A minibinder against a halobacterial DUF4387 protein

A phenylalanine on a β-strand, followed directly by an aspartate and a proline, is the most distinctive residue of this site on the DUF4387 domain-containing protein from Halobacteria. Around it lie further strands and short helices carrying both greasy and charged side chains. The binder is an 87-residue miniprotein. All structures and changes in binding described here come from computation, not experiment.

Target sequence: MPKKTLYELTKTVRSKNASVDHITFDVIFSDQAVYEYVRDNRLVTEEDIAALYDIPLEKINVFVYFDPAKALKFTLSRPQPSGGPGEGDVYGAQQYAPLFDVELSIPESLAD

Starting binder: SNRAAATVNVDGKDYLISLKRVGGLVDLWAFDVKDFDEPFNIKNNKKFIRKLIKAIEDDPESVKVYVSSEKSILKSILKDLKKLLKQ

A model of the two together, with the target as the first chain:
């Protein structure tokens, strides 16, 4: 099966601070059939997110495949509040960058 | 599983709710369906939790459950919401 990055499969990957101590993420897929395949086969799991961000599983507050938006939504607890001295990303909008290089194995018929 | 999520209409507005069980405790987050960026924790908001319970009990067919697709999950969601009222 060909491998595709989340960057290639999604129309939007974004993050934003949720209160001072949480960050929420939206991973919005471009294609309905690809979204359903990723959701149904759990190609992105809580364990994958925890490993990617080097946090324990209990720090993942929300993890849901949200069908109306073709989106994986998740929220993490952060160890330090956002917006502290020297923070350049007050809204947490740059925290999604590690997600771009995540590779998923997608059937060739869906990868076009 | 230790998670459940559903869309529930409360007072004409659609909310995505997310429940998680952690060590016998229940955590509850909500999103306005039209506002992806602003989740909020409502585990201590008993007034809103009572509205969620009423909305689900009054019209369970209108509630869309995510991730699990099992209809028995709605009973589990109600159990967890009622547990939050007892804290």
């Amino acid at each position: 099966m060909p491998k595709k990055t989340l960057y290639e499969l999604t129309k939007t990957v974004r993050s934003k601070n949720a209160s001072v101590d949480h960050i929420t993420f939206d991973v919005i897929f471009s294609d309905q059939a690809v979204y359903e395949y990723v959701r149904d086969n759990r190609l992105v799991t809580e364990e994958d997110i925890a490993a990617l961000y080097d946090i324990p599983l209990e720090k993942i507050n929300v993890f849901v495949y949200f069908d109306p938006a073709k989106a994986l939504k998740f929220t993490l607890s952060r160890p330090q509040p956002s917006g502290g001295p020297g923070e350049g990303d007050v809204y947490g909008a740059q925290q999604y960058a590690p997600l771009f290089d995540v590779e998923l194995s997608i059937p060739e018929s869906l990868a076009d | 599983s230790n998670r459940a999520a559903a869309t529930v209409n409360v007072d004409g507005k659609d909310y995505l709710i997310s429940l998680k069980r952690v060590g016998g405790l229940v955590d509850l987050w909500a999103f306005d369906v039209k506002d992806f960026d602003e989740p909020f924790n409502i585990k201590n908001n008993k007034k809103f939790i009572r509205k969620l319970i009423k909305a689900i009990e009054d019209d369970p067919e209108s509630v869309k459950v995510y991730v699990s697709s099992e209809k028995s999950i709605l009973k589990s969601i109600l159990k967890d919401l009622k547990k939050l009222l007892k804290q």

The starting design meets the target with three strands and nearby loops, and serves as the first lead. Each variant is built on the current lead and compared with it. Mutations are always in the binder.

1. Lys20 to Arg and Lys64 to Leu. Lys20, on the second strand, hydrogen bonds to the backbone of target Ile60, while loop residue Lys64 only grazes target Asp67. The pair is computed to be unfavorable and is dropped. Arg20 keeps its bond and also reaches the target's Glu58 backbone and Asn61, but Leu64 makes no lasting contact and binder Pro39 leaves target Thr24. Removing a positive charge near an aspartate may outweigh the arginine's extra reach.

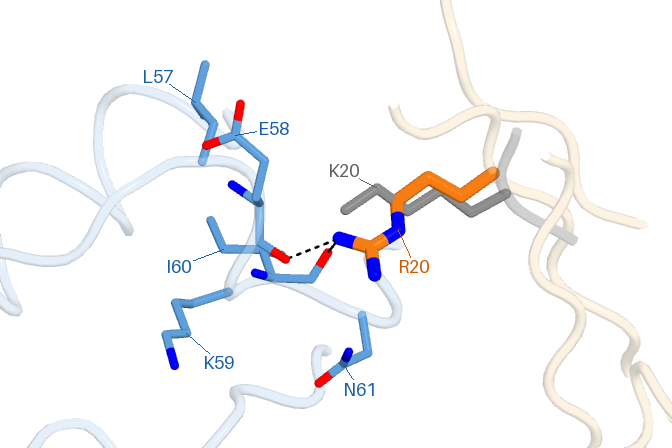
Lys20 to Arg near target Glu58, Ile60 and Asn61, with the old side chain gray, the new one orange and target residues blue. The close-ups each come from a single predicted structure, whose polar contacts are dashed; some don't hold up in repeat predictions, and the text doesn't count them.

2. Trp29 to Asn and Val67 to Trp. Trp29, on the third strand, lies against target His22, Asn61 and Val62; loop residue Val67 brushes target Arg42, Val64 and Tyr65. This variant is computed to be unfavorable, so the lead stands. Trp67 rests on target Arg42, Phe63 and Tyr65, but Asn29 retains only Val62, and binder Phe36 shifts away from target Phe66. A small amide probably cannot cover the surface that the broad indole did.

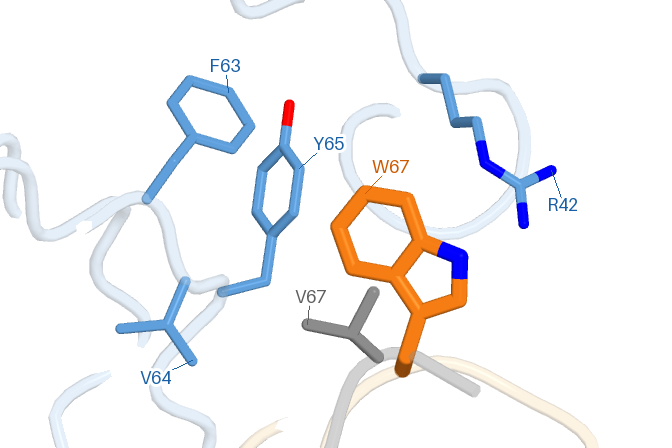
Val67 to Trp, with target Arg42, Phe63, Val64 and Tyr65.

3. Phe31 to Leu and Phe36 to Ile. Phe31, on the third strand, packs against target Val62 and Lys73, and loop residue Phe36 against target Phe66, Ala69 and Lys73. The computed effect is unfavorable, and neither mutation is kept. Leu31 loses steady contact, while Ile36 sits by target Asp26. The smaller aliphatic side chains seem to cover the valine and the lysine's hydrocarbon stem less well than the rings.

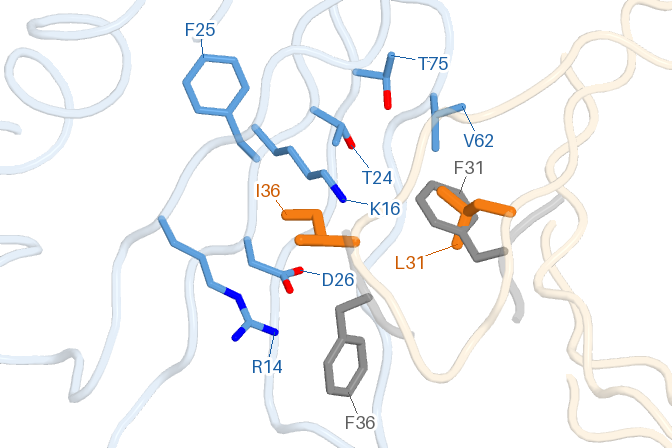
Phe36 to Ile and Phe31 to Leu, with target Arg14, Lys16, Thr24, Asp26 and Val62.

4. Trp29 to His and Phe36 to Leu. The tryptophan spans target His22, Asn61 and Val62, and the phenylalanine touches target Phe66, Ala69 and Lys73. Together the mutations are computed to be unfavorable and are set aside. Leu36 holds Phe66 and Lys73, adding a backbone hydrogen bond to the latter, but binder Val33 loses Phe66. His29, like the earlier asparagine, misses His22, which suggests that size matters here.

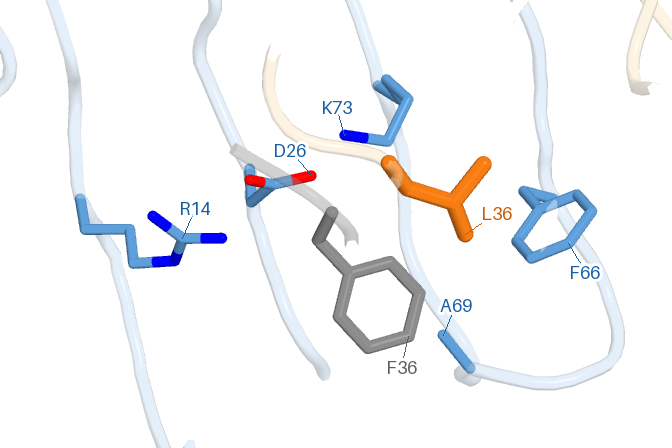
Phe36 to Leu, with target Phe66, Ala69 and Lys73.

5. Leu16 to Ile and Lys20 to Gly, both on the second strand. Leu16 leans on target Phe66 and Lys73, and Lys20 bonds to the target's Ile60 backbone. The result is computed to be strongly unfavorable, and the lead is unchanged. No reliable bound arrangement emerges. Glycine removes the bonding side chain and may loosen the strand, while isoleucine branches closer to the backbone and may fit poorly; either could be responsible.

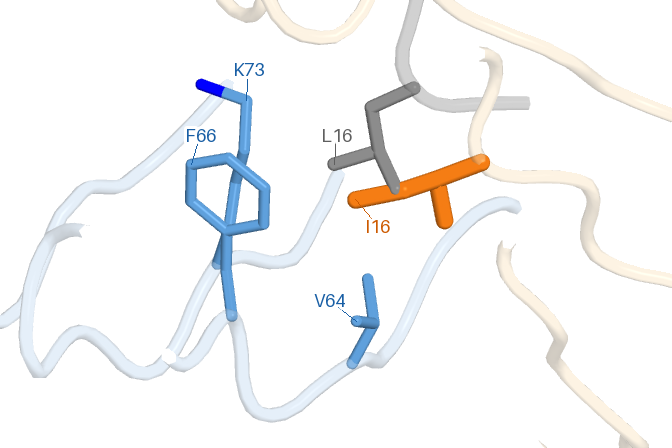
Leu16 to Ile, with target Val64, Phe66 and Lys73.

6. Gly23 to Lys and Leu25 to Gly. Both sit in the loop between the second and third strands, without steady target contact. This pair is computed to be favorable and becomes the current lead. The new residues also stay off the target, but nearby binder Asp27 now hydrogen bonds to target Asn61. Moving the glycine may let the turn settle differently, an indirect effect that cannot be assigned to either mutation alone.

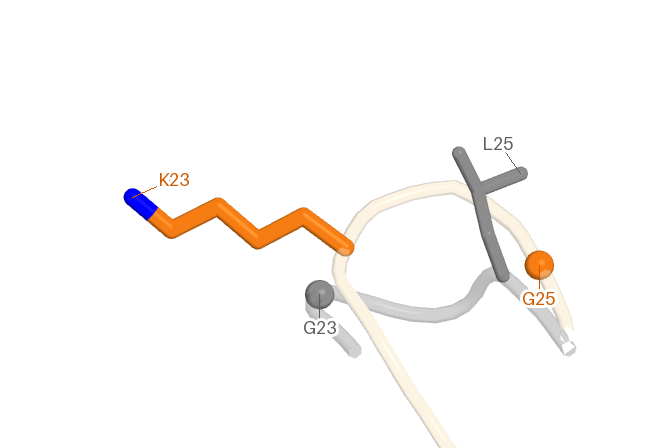
Gly23 to Lys and Leu25 to Gly, with no target residue close enough to draw.

7. Arg3 to Gln and Asp27 to Ala. Arg3, on the first strand, forms a salt bridge with target Glu46, packs on target Phe63 and hydrogen bonds to the target backbone at Ile60 and Asn61. Asp27, on the third strand, bonds to target Asn61. Computed binding takes a large unfavorable step, and the variant is discarded. The binder can no longer be placed with confidence. Glutamine is shorter than arginine and uncharged, making the lost salt bridge a likely cause, though Asp27's bond goes too.

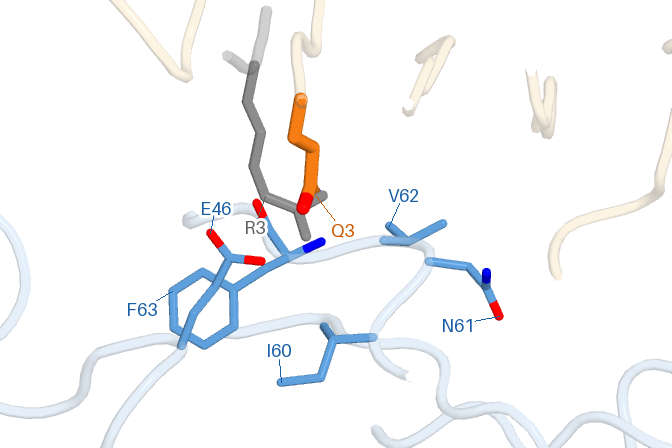
Arg3 to Gln, with target Glu46, Ile60, Asn61 and Phe63.

8. Lys13 to Gln and Trp29 to Phe. Lys13, on the second strand, has no lasting target contact; Trp29 covers target His22, Asn61 and Val62. The change is computed to be unfavorable and is not carried forward. Gln13 remains off the target, Phe29 misses His22, and binder Asp27 loses its bond to Asn61. Aromatic character alone appears insufficient at position 29, since asparagine, histidine and phenylalanine all fall short of His22.

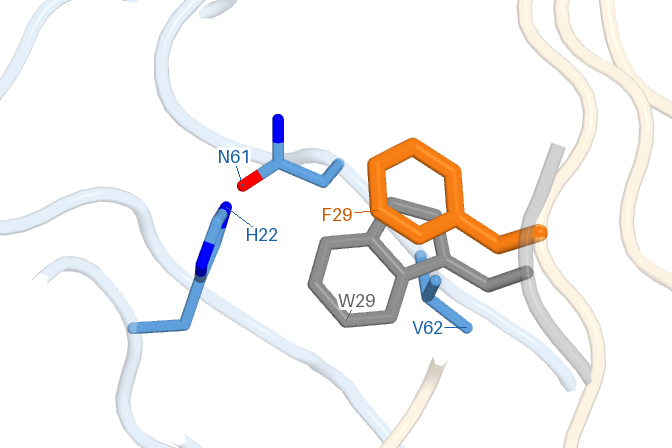
Trp29 to Phe, with target His22, Asn61 and Val62.

9. Arg3 to Met and Ser18 to Ala. Arg3 links target Glu46 to the backbone of Ile60 and Asn61, while Ser18, on the second strand, rests against target Val62. These mutations are computed to be strongly unfavorable, leaving the lead in place. The complex has no dependable pose. Methionine offers a long greasy chain but neither charge nor hydrogen bond donors, again pointing to the arginine's guanidinium, although the serine's share is unknown.

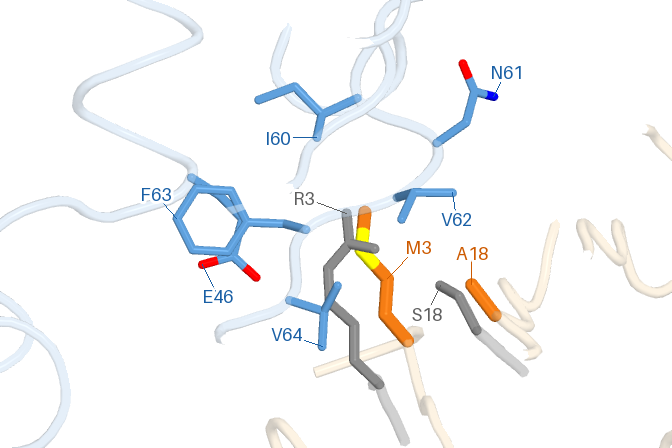
Arg3 to Met and Ser18 to Ala, with target Glu46, Ile60, Asn61, Val62 and Phe63.

10. Arg50 to Lys and Ile73 to Thr. Arg50 is in the binder's first helix and Ile73 in a loop; neither steadily touches the target. The outcome is computed to be favorable, and both mutations join the lead. The replacements make no direct contact either. However, binder Val67 now packs on target Arg39 and Tyr65 and forms a backbone-to-backbone hydrogen bond with Tyr65, while Asp27's bond disappears. Thr73 may help its loop lie along the target strand, but the mutations are not separated.

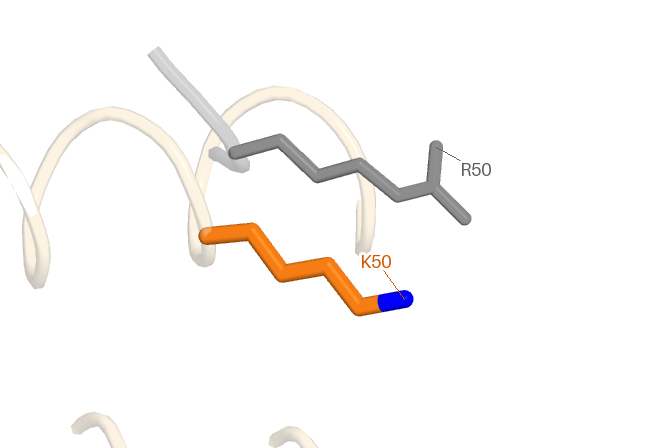
Arg50 to Lys, with no target residue near enough to show.

11. Arg3 to Val and Tyr66 to Arg. Arg3 holds target Glu46 and the Ile60 and Asn61 backbone; binder Tyr66, in a loop, lies over target Phe66, Asp67 and Pro68. The combination is computed to be highly unfavorable and is dropped. No trustworthy binding geometry is found. Valine cannot form the salt bridge, and arginine at position 66, though complementary in charge to Asp67, is probably a poor substitute for a ring against phenylalanine and proline.

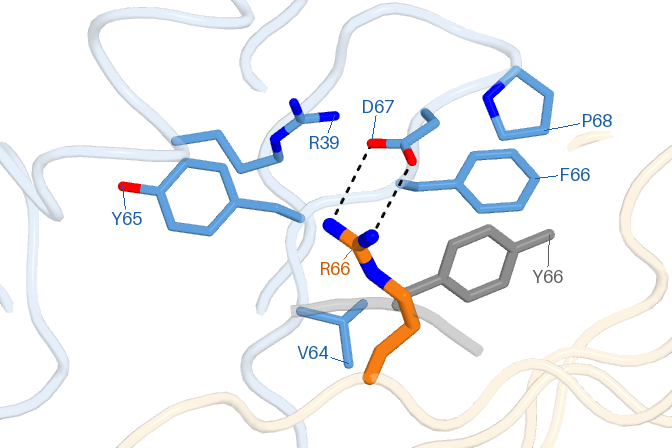
Tyr66 to Arg, with target Val64, Phe66, Asp67 and Pro68.

12. Tyr66 to Asp and Val67 to Asp. The tyrosine covers target Phe66, Asp67 and Pro68, and the valine meets target Arg39 and Tyr65, bonding to the latter's backbone. Computation finds this strongly unfavorable, and the lead stays. Neither aspartate keeps steady contact, and binder Ala5 and Phe31 lose target Val64 and Val62, respectively. Carboxylates are costly to bury against nonpolar surface, and the target's Asp67 may also repel them.

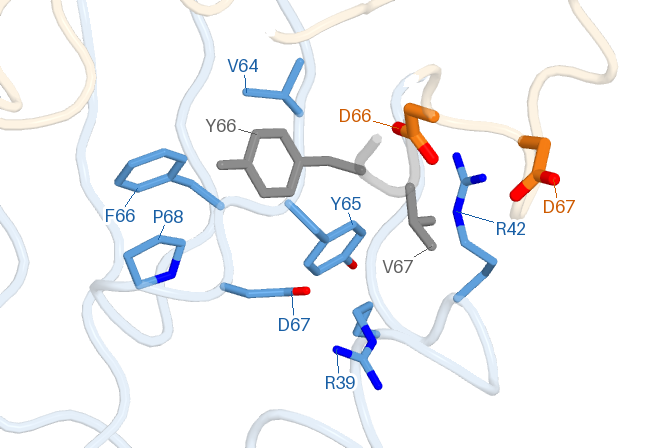
Tyr66 to Asp and Val67 to Asp, with target Arg39, Tyr65, Phe66, Asp67 and Pro68.

13. Ala4 to Gln and Phe40 to Lys. Ala4, on the first strand, and Phe40, in a loop, both lack steady target contact. The pair is computed to be favorable and is adopted as the current lead. Neither new side chain engages the target. Elsewhere, binder Lys20 gains a hydrogen bond to the target's Glu58 backbone and binder Ser69 one to target Glu46, while Arg3 gives up the Asn61 backbone. The contacts do not reveal how the mutations cause this shift.

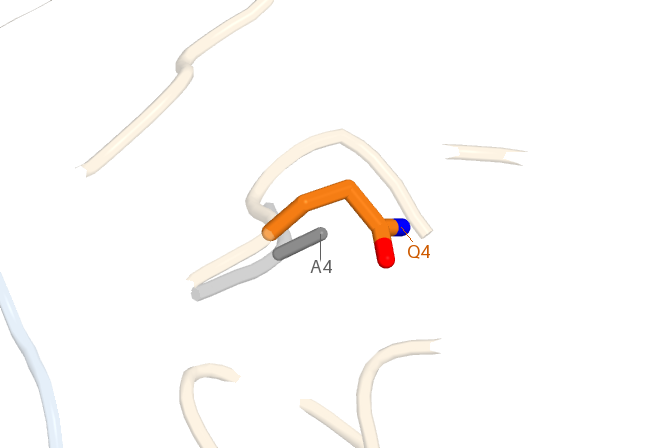
Ala4 to Gln, with no target residue within drawing distance.

14. Lys20 to Phe and Tyr66 to Glu. Lys20 bonds to the target backbone at Glu58 and Ile60, and Tyr66 packs on target Val64, Phe66, Asp67 and Pro68. The computed change is large and unfavorable, so both are discarded. Phe20 touches Glu58 but cannot donate those hydrogen bonds. Glu66 loses the ring's packing and puts negative charge beside target Asp67, a likely penalty that a new salt bridge from binder Lys64 to Asp67 apparently does not offset.

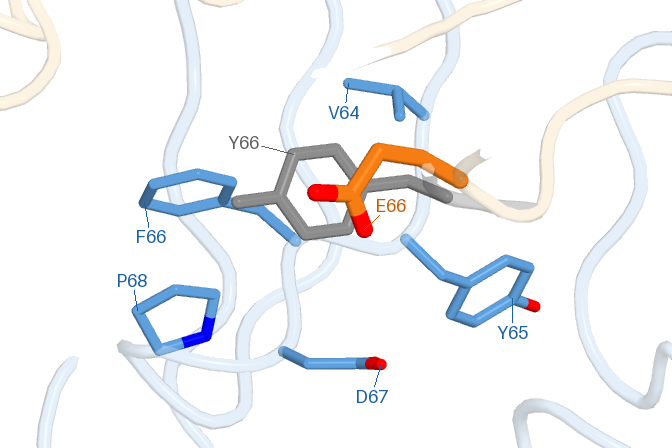
Tyr66 to Glu, with target Val64, Phe66, Asp67 and Pro68.

15. Leu16 to Met and Tyr66 to Gly. Leu16 touches target Phe66 and Lys73, while Tyr66 spreads across target Val64, Phe66, Asp67 and Pro68. This variant is computed to be strongly unfavorable and is not kept. Met16 retains Phe66 and trades Lys73 for Val64, but Gly66 has no lasting contact, and binder Ala5 and Phe31 again leave their valines. Since glycine is uncharged, loss of the ring itself seems the common problem at position 66.

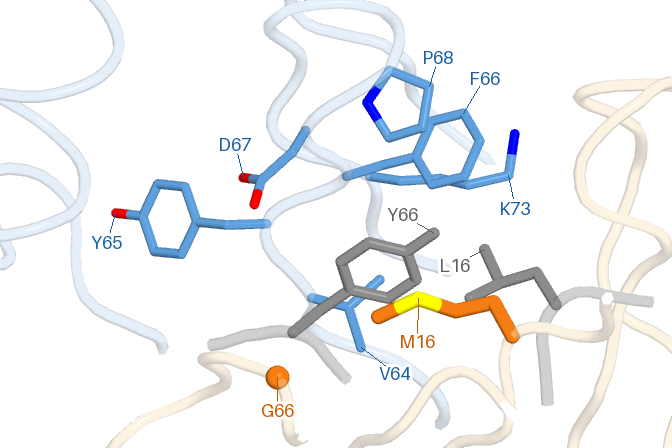
Leu16 to Met and Tyr66 to Gly, with target Val64, Phe66, Asp67, Pro68 and Lys73.

16. Asp27 to Gly and Glu70 to Leu. Asp27 now only skims target Asn61, and loop residue Glu70 lightly touches target Arg42. The mutations are computed to be unfavorable, and the lead holds. Gly27 loses contact and Leu70 remains marginal. Binder Lys20 exchanges its bonds to the target backbone for a salt bridge with target Glu46, and binder Pro39 moves from target Ala18 to Thr75. A more flexible strand or the lost charge near Arg42 could contribute.

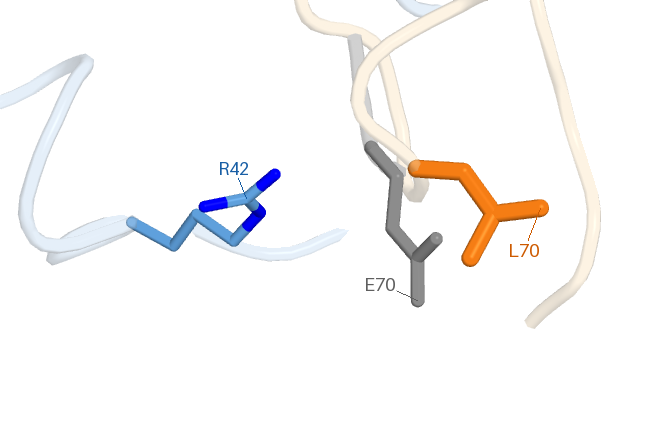
Glu70 to Leu, with target Arg42.

The best design overall is variant 13, carrying Gly23 to Lys, Leu25 to Gly, Arg50 to Lys, Ile73 to Thr, Ala4 to Gln and Phe40 to Lys. It is predicted to bind far better than the start, with a confidently modelled interface, although none of these mutations steadily touches the target.

Final binder: SNRQAATVNVDGKDYLISLKRVKGGVDLWAFDVKDFDEPKNIKNNKKFIKKLIKAIEDDPESVKVYVSSEKSTLKSILKDLKKLLKQ

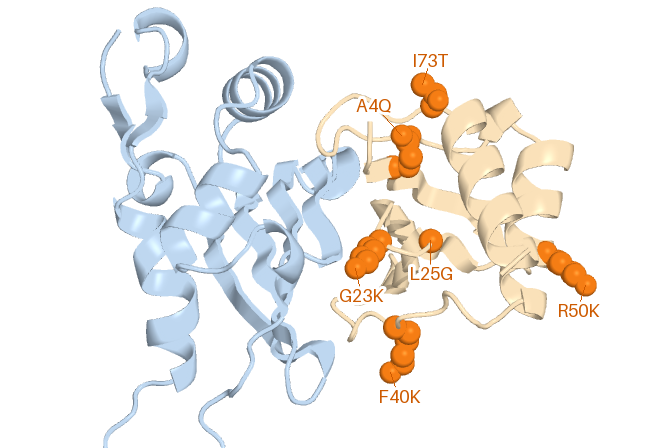
The whole final complex, with the target pale blue, the binder pale orange and side chains that differ from the start as orange spheres.

The predictions favor a binder that covers the target's stretch from Ile60 to Pro68 with nonpolar packing and well-placed polar groups. Because mutations come in pairs, each preference is an inference. The clearest are arginine at binder position 3, pairing with target Glu46 and the Ile60 backbone, and tyrosine at position 66, covering target Val64, Phe66, Asp67 and Pro68. Tryptophan at 29 reaches target His22, while Leu16 and Phe31 supply hydrophobic cover for target Phe66, Val62 and Lys73. Lysine at 20 donates hydrogen bonds to the target backbone, binder Val67 pairs with the backbone of target Tyr65, and binder Ser68 and Ser69 bond to the target's Phe63 backbone and Glu46, respectively.

The predictions argue against neutral replacements for Arg3, smaller side chains at 29, and charge or glycine in place of Tyr66. They favor keeping these contacts and adjusting the supporting positions around them.